# A nanobody against an ASCH domain protein, mutation by mutation

The target is an ASCH domain-containing protein from Lactobacillaceae. Its site combines acidic loops, strand residues and a partly hydrophobic helical face.

Target sequence: MAEDKLAQLVVTGKKTATSSSLISYTYEEERMPVVNQYDVVLDGFDQPVAIIQYTKIEIMPIKEVSNLFASLEGEGDLSLSYWWYNVHKKIFTAELEAWGKQFSDELLIVCQTFKVVG

Starting nanobody (VHH): QVQLVESGGGSVQAGGSLRLSCAASGSTPSILHRGWFRQAPGKEREGVAALFTAIGDPYYANSVKGRFTVSLDNAKNTVYLQMNSLKPEDTALYYCAAARYSHHFLRPFREAGYWGQGTQVTVSA

Folding the sequences together gives this model.
């Protein structure tokens, strides 16, 4: 797998969820997607590879992210442990530190579920 | 803001090697997606190599796999592109790019990215 792995996971249906910190929408000045909204998935070199439609959007503390949701992100062995320790804690910690904030298990996460429609 | 400075371009014979550097300055801790693009005369700009710096996973265009390696030196906030076994078709202006990681991997370089001025690579037959 020498291509952009995340985009490939979406295209093949192995990744049907993504997550972000709630606070990132403020610092990045962006709007959260809403259920039924469409979006274009780009690969890591900005090439369009899929169209998705959001099916569920939930906000919860990171400590409450379920095994099911972690598996829908389609990364690694699909476990919550991989999701938590290998990927998302590192990303969110770095992001928060850049904004002068500390990571906390109470960090609010926007959990986004979607389906590929084209 | 964030400034990117490329260096290391030049001219080499086919089969040779070059190492490009891209130093970043400014508000860099939120820059978690770093990459290289290139543009040859008369062609559209294309992606070459990139990585997510928080997890270190590189990815490559098919045309450079096995020949090019992207890496990061966190202490210098510098991304490198090691280019081996160079071919004339690798001749191009090489740009480094950096994007703030926001809330998902879907955010493209073109919308959330910073770009360098480019460094020329010329590979003669």
């Amino acid at each position: 797998m020498a291509e952009d792995k995340l985009a490939q996971l979406v295209v093949t249906g192995k990744k049907t969820a993504t997550s972000s910190s709630l606070i990132s929408y403020t610092y990045e000045e962006e709007r959260m997607p809403v259920v039924n909204q469409y979006d274009v998935v780009l690969d890591g070199f900005d090439q369009p590879v899929a169209i998705i439609q959001y099916t569920k959007i939930e906000i919860m503390p990171i400590k409450e992210v379920s095994n099911l949701f972690a598996s829908l992100e389609g990364e690694g062995d699909l476990s919550l442990s991989y999701w938590w320790y290998n990927v998302h804690k590192k990303i969110f910690t770095a992001e928060l530190e850049a904004w002068g904030k500390q990571f906390s298990d109470e960090l609010l996460i926007v959990c986004q579920t979607f389906k590929v429609v084209g | 803001q964030v400034q990117l400075v490329e260096s290391g371009g030049g001219s080499v014979q086919a089969g040779g090697s070059l190492r490009l550097s891209c130093a970043a300055s400014g508000s860099t801790p939120s820059i978690l997606h770093r990459g290289w693009f290139r543009q040859a005369p008369g062609k559209e700009r294309e992606g070459v190599a990139a990585l997510f710096t928080a997890i270190g996973d590189p990815y490559y265009a098919n045309s450079v796999k096995g020949r090019f390696t992207v890496s990061l030196d966190n202490a210098k906030n510098t991304v490198y592109l090691q280019m081996n076994s160079l071919k004339p078709e690798d001749t191009a202006l090489y740009y480094c790019a950096a994007a703030r990681y926001s809330h998902h991997f879907l955010r493209p370089f073109r919308e959330a990215g910073y770009w360098g001025q480019g460094t020329q690579v010329t590979v003669s037959a």

Initially, the nanobody's CDR1 meets target helix residues A94 and A98, CDR2 touches I91 and the G44–F45 loop, and CDR3 reaches from E28 and E30 to D46. Numbering is sequential along each chain, without an antibody scheme.

All structures and binding outcomes here are predicted, not measured. Each step mutates the parent, the best nanobody so far.

## 1. Positions 59, 102 and 103

Y59->H, S102->H and H103->P give a worse predicted binder. In CDR2, H59 keeps tyrosine's packing but loses its hydrogen bond to the target's G44 backbone. In CDR3, H102 takes over the bond to target E30, while P103 retains only target Y25. The lost bond or proline's rigidity may be responsible.

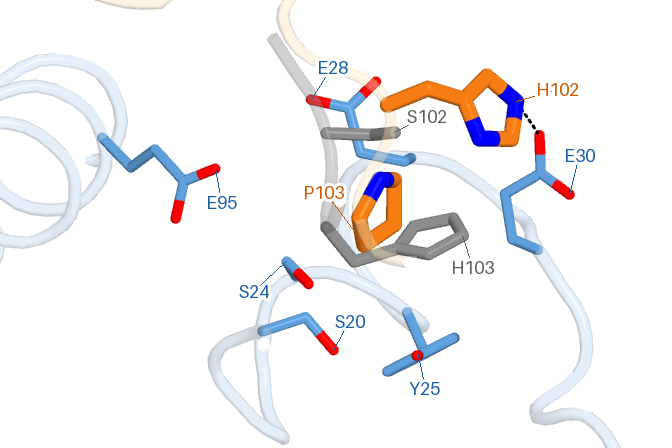
H103->P and S102->H near target Y25 and E30, with old side chains gray, new ones orange and target residues blue. Throughout, dashed lines are the polar contacts of just the one model drawn; some don't hold up in repeat predictions, and the text doesn't count them.

## 2. Position 101

Y101->F leaves predicted binding about the same, and the parent stays. Either ring rests on target I91, suggesting that the hydroxyl is dispensable. Elsewhere, binder H103 loses target Y25 and E30, while binder R110 gains target L42.

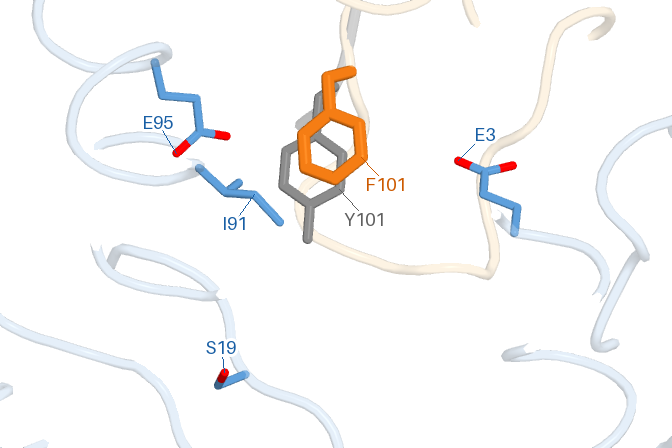
Y101->F with target I91 and E95.

## 3. Positions 32, 50, 57 and 101

With L32->S, A50->L, D57->W and Y101->I, the nanobody is a worse predicted binder. In the parent, L32 and Y101 cover target A94 and I91, so the mutations may weaken hydrophobic packing on that helix. The variant cannot be placed reliably, leaving the cause uncertain.

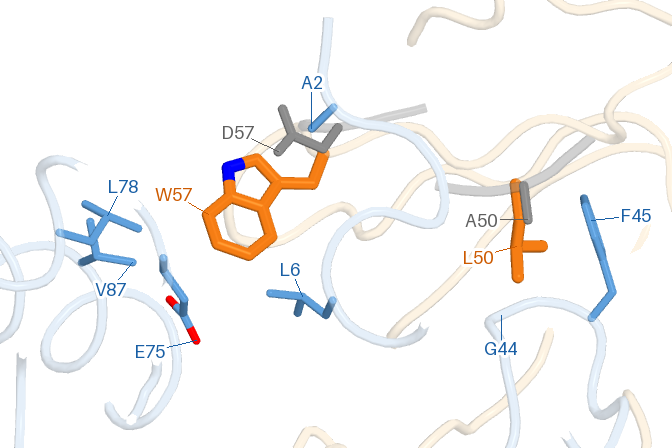
D57->W and A50->L with target L6, G44 and F45.

## 4. Positions 108, 109 and 110

P108->E, F109->P and R110->F yield a comparable predicted binder and are not kept. Contacts slide along CDR3: P109 inherits target L42, and the backbone bonds to target D46 now come from positions 110 and 111. This may offset placing E108 near the like-charged target E30, which loses its salt bridge to binder R107.

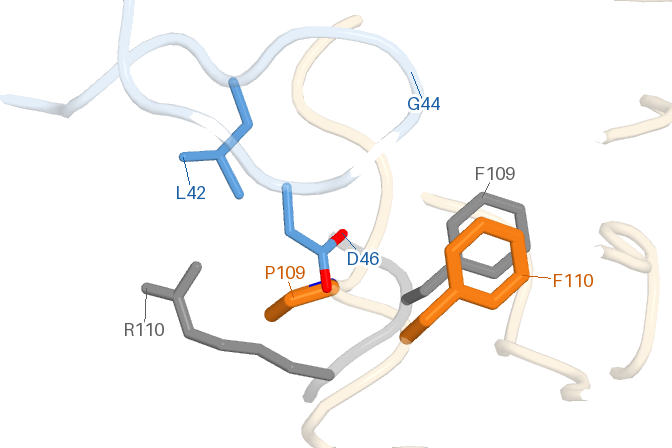
R110->F and F109->P with target L42, G44 and D46.

## 5. Positions 54, 103 and 104

A54->V, H103->D and H104->R make a better predicted binder, which becomes the parent. Where H104 only grazes target T18, R104 lies against S20 and Y25 and forms salt bridges with E28 and E30. D103 gives up histidine's hold on that patch, and V54 trades target I91 for K90. Charge complementarity plausibly helps, though the arginine is not tested alone.

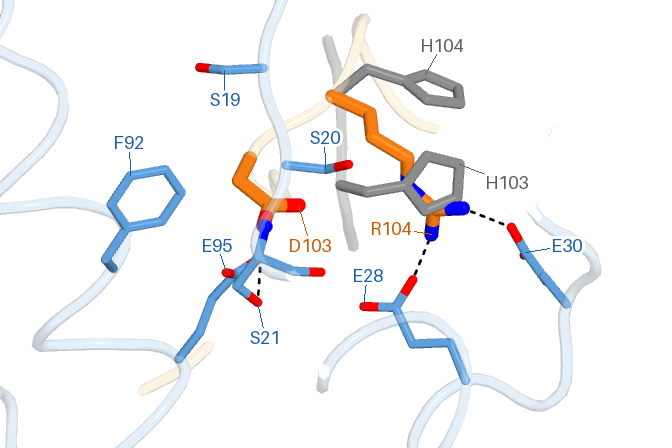
H103->D and H104->R with target S20, E28 and E30.

## 6. Positions 33, 101 and 106

H33->R, Y101->G and L106->Y produce a better predicted binder and are carried forward. The longer R33 in CDR1 hydrogen-bonds to the target's G44 backbone. Y106 settles against target L6, D43 and G44, where leucine makes little contact, and binder R100 gains a salt bridge to target E28. These additions apparently outweigh the loss of Y101's packing on target I91.

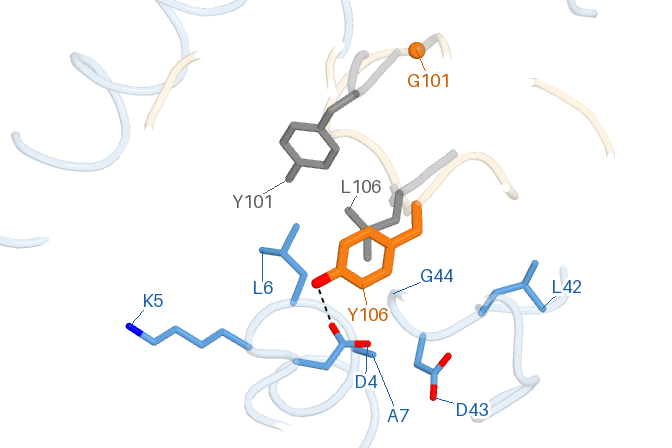
L106->Y and Y101->G with target L6, D43 and G44.

## 7. Positions 55, 102, 105 and 111

Combining I55->L, S102->V, F105->L and E111->G gives a better predicted binder and a new parent. L55 extends its contact from target V87 to K90 and I91. V102 fits against target S20, S24, Y25 and E28, whereas serine hardly engages. L105 keeps only target T18, and position 111 makes no lasting contact either way. Broader nonpolar packing may explain the gain, along with binder R104's new salt bridge to target E75.

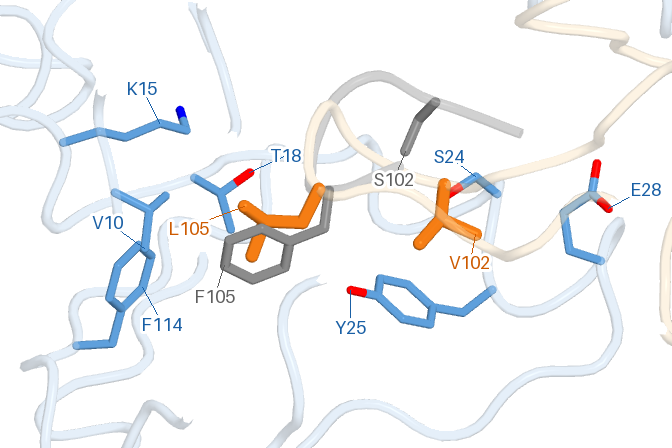
F105->L and S102->V with target T18, S24, Y25 and E28.

## 8. Positions 102, 104, 106 and 108

The variant with V102->A, R104->I, Y106->P and P108->T is a far worse predicted binder. A102 loses valine's packing, and uncharged I104 cannot pair with target E75. P106 abandons the hydrogen bond to target D4 and meets D39 and V41 as the nanobody shifts. A new bond from T108 to target D46 seems too little compensation.

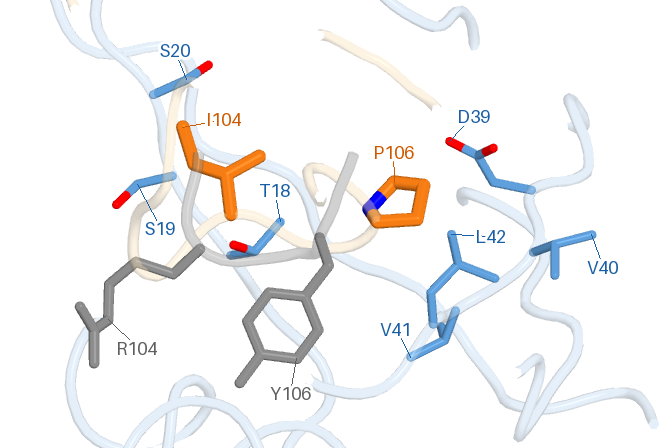
Y106->P and R104->I with target T18, D39 and V41.

## 9. Positions 103, 104 and 106

D103->N, R104->K and Y106->F result in a worse predicted binder. Although the mutations are conservative, the pose moves. N103 loosens from target S20, K104 pairs with target E30 instead of E75, and F106 lacks the hydroxyl that bonds to target D4. Preserving a positive charge and an aromatic ring appears insufficient to hold this loop in place.

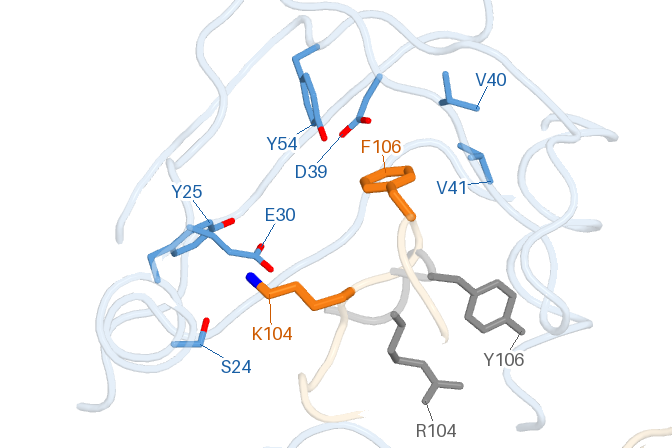
Y106->F and R104->K with target E30, D39 and V41.

## 10. Position 30

S30->R alone makes a better predicted binder and is retained. Like serine, this CDR1 arginine touches target W99, but it also reaches E28 and forms a salt bridge with E95. Its length and charge likely suit this acidic, aromatic patch. Binder P29 also gains target W99, while binder R104 loses target I91 and adds a backbone hydrogen bond to T18.

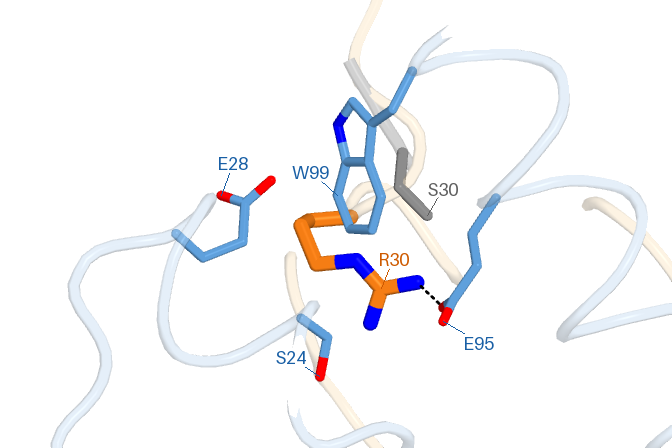
S30->R with target E28, E95 and W99.

## 11. Positions 29, 59 and 103

After P29->E, Y59->F and D103->S, the design is a far worse predicted binder. E29 surrenders proline's packing on target A98 and W99, F59 cannot hydrogen-bond to target G44, and S103 loses the bond to target T18. The nanobody shifts, perhaps because all three CDRs lose an attachment at once.

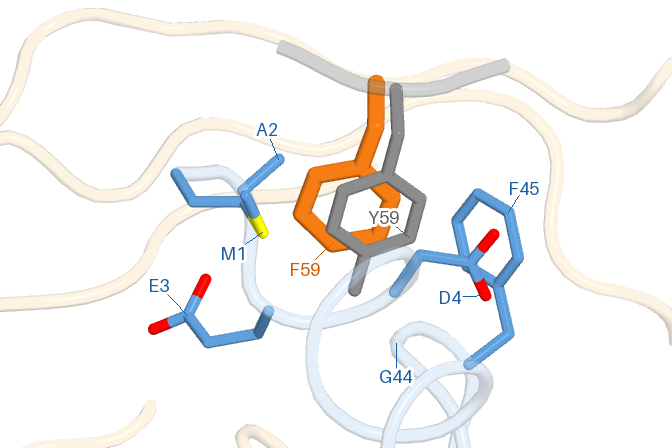
Y59->F with target D4, G44 and F45.

## 12. Positions 29, 102 and 109

P29->R, V102->A and F109->Y make a far worse predicted binder. In an altered pose, R29 leaves target A98 and W99 for a salt bridge with target E29. A102 gains backbone hydrogen bonds but packs less widely, and Y109 loses the backbone bond to target D46. The new polar contacts apparently cannot replace the parent's fit.

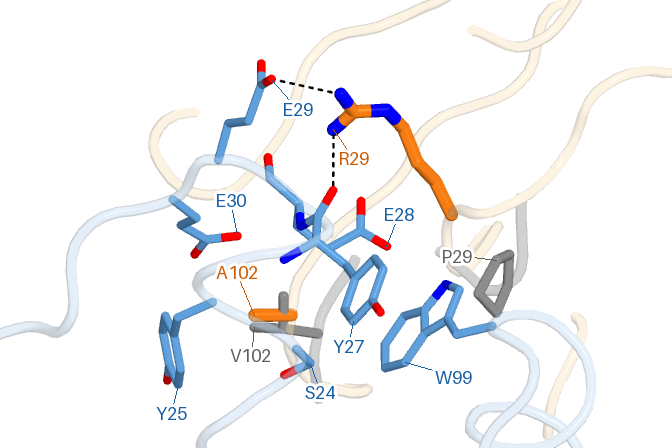
V102->A and P29->R with target S24, Y25, E29 and W99.

## 13. Positions 103, 106 and 109

With D103->E, Y106->F and F109->V, the result is a far worse predicted binder. In the parent, these positions hydrogen-bond to target T18, D4 and D46, respectively. Lengthening the acid and removing the hydroxyl could disrupt the first two bonds, but no dependable pose is available to confirm this.

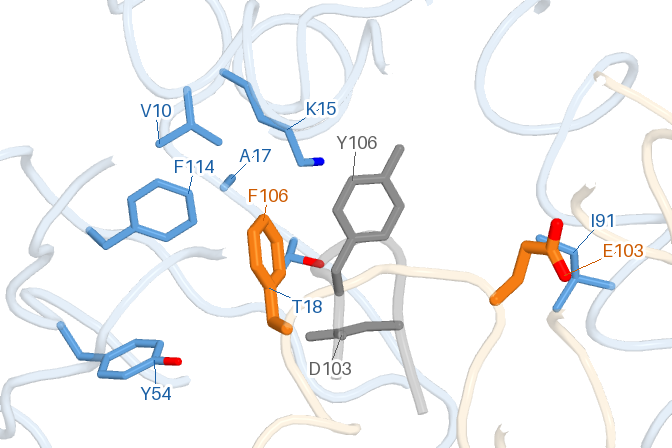
Y106->F and D103->E, laid onto the parent's pose, with target K15, T18 and F114.

## 14. Position 54

V54->P gives a worse predicted binder. Proline keeps target I91 and A94 but loses K90. Elsewhere, binder R33 loses its bond to target G44, binder F52 leaves target L6, and binder R104 approaches the like-charged target K15. Proline's backbone constraint may therefore be felt well beyond its own position.

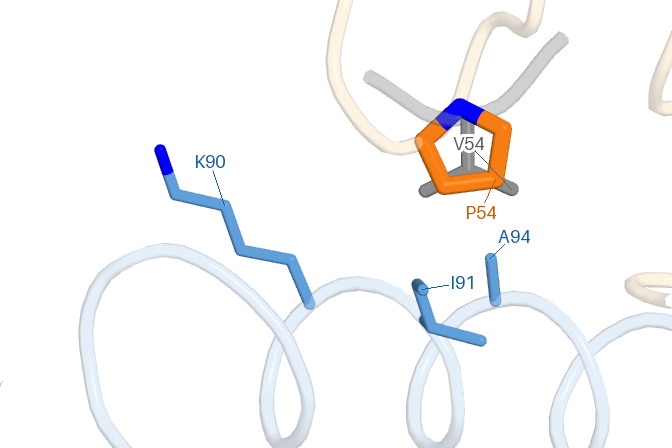
V54->P with target K90, I91 and A94.

## 15. Positions 59, 102 and 107

Y59->I, V102->P and R107->N yield a far worse predicted binder. I59 loses target E3 and the bond to G44, P102 only skims the patch that valine covers, and neutral N107 forfeits the salt bridge to target E30. Binder R110 picks up that glutamate, seemingly without making up for the losses.

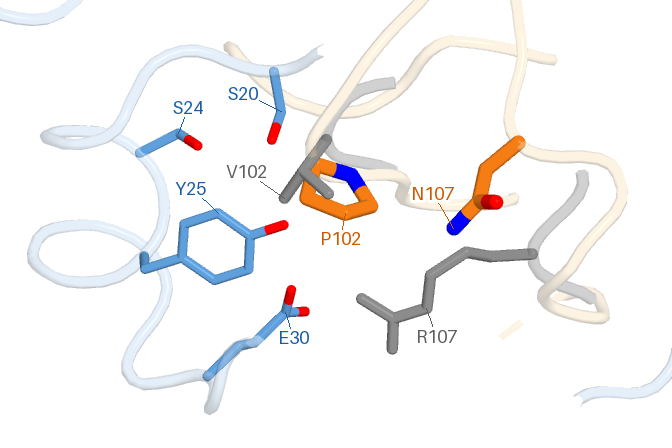
V102->P and R107->N with target S20, S24, Y25 and E30.

## What the target asks of a binder

The best design comes from step 10 and carries the mutations of steps 5, 6, 7 and 10. It is a far better predicted binder than the start, with a confidently modelled interface.

Final nanobody: QVQLVESGGGSVQAGGSLRLSCAASGSTPRILRRGWFRQAPGKEREGVAALFTVLGDPYYANSVKGRFTVSLDNAKNTVYLQMNSLKPEDTALYYCAAARGVDRLYRPFRGAGYWGQGTQVTVSA

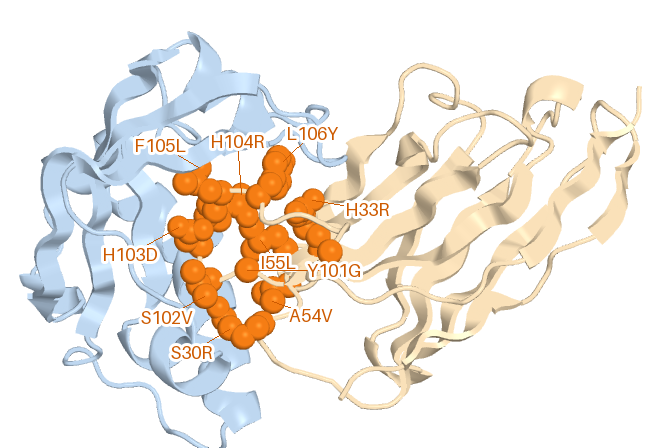
The final complex, with the target pale blue, the binder pale orange and side chains that differ from the start as orange spheres.

The predictions favor arginines facing the target's acids: binder R30 at E95, R100 at E28, R104 at E75 and R107 at E30. Only R30's benefit is isolated by a single mutation.

They also favor compact nonpolar side chains: binder P29 on target A98 and W99, V54 and L55 along the V87–A94 helix, and V102 beside target Y25. Hydrogen bonds appear to position the loops, linking binder R33 and Y59 to target G44, D103 to target T18, and Y106 to target D4. Positions 109 and 110 grip target D46 through their backbone and tolerate some substitution, while position 101 can do without a ring.

The predictions disfavor proline at binder position 54. On evidence from combined mutations, they also argue against removing the hydroxyl of Y59 or Y106, putting a charge at position 29, shrinking V102, or replacing D103 and R104, even with close chemical relatives.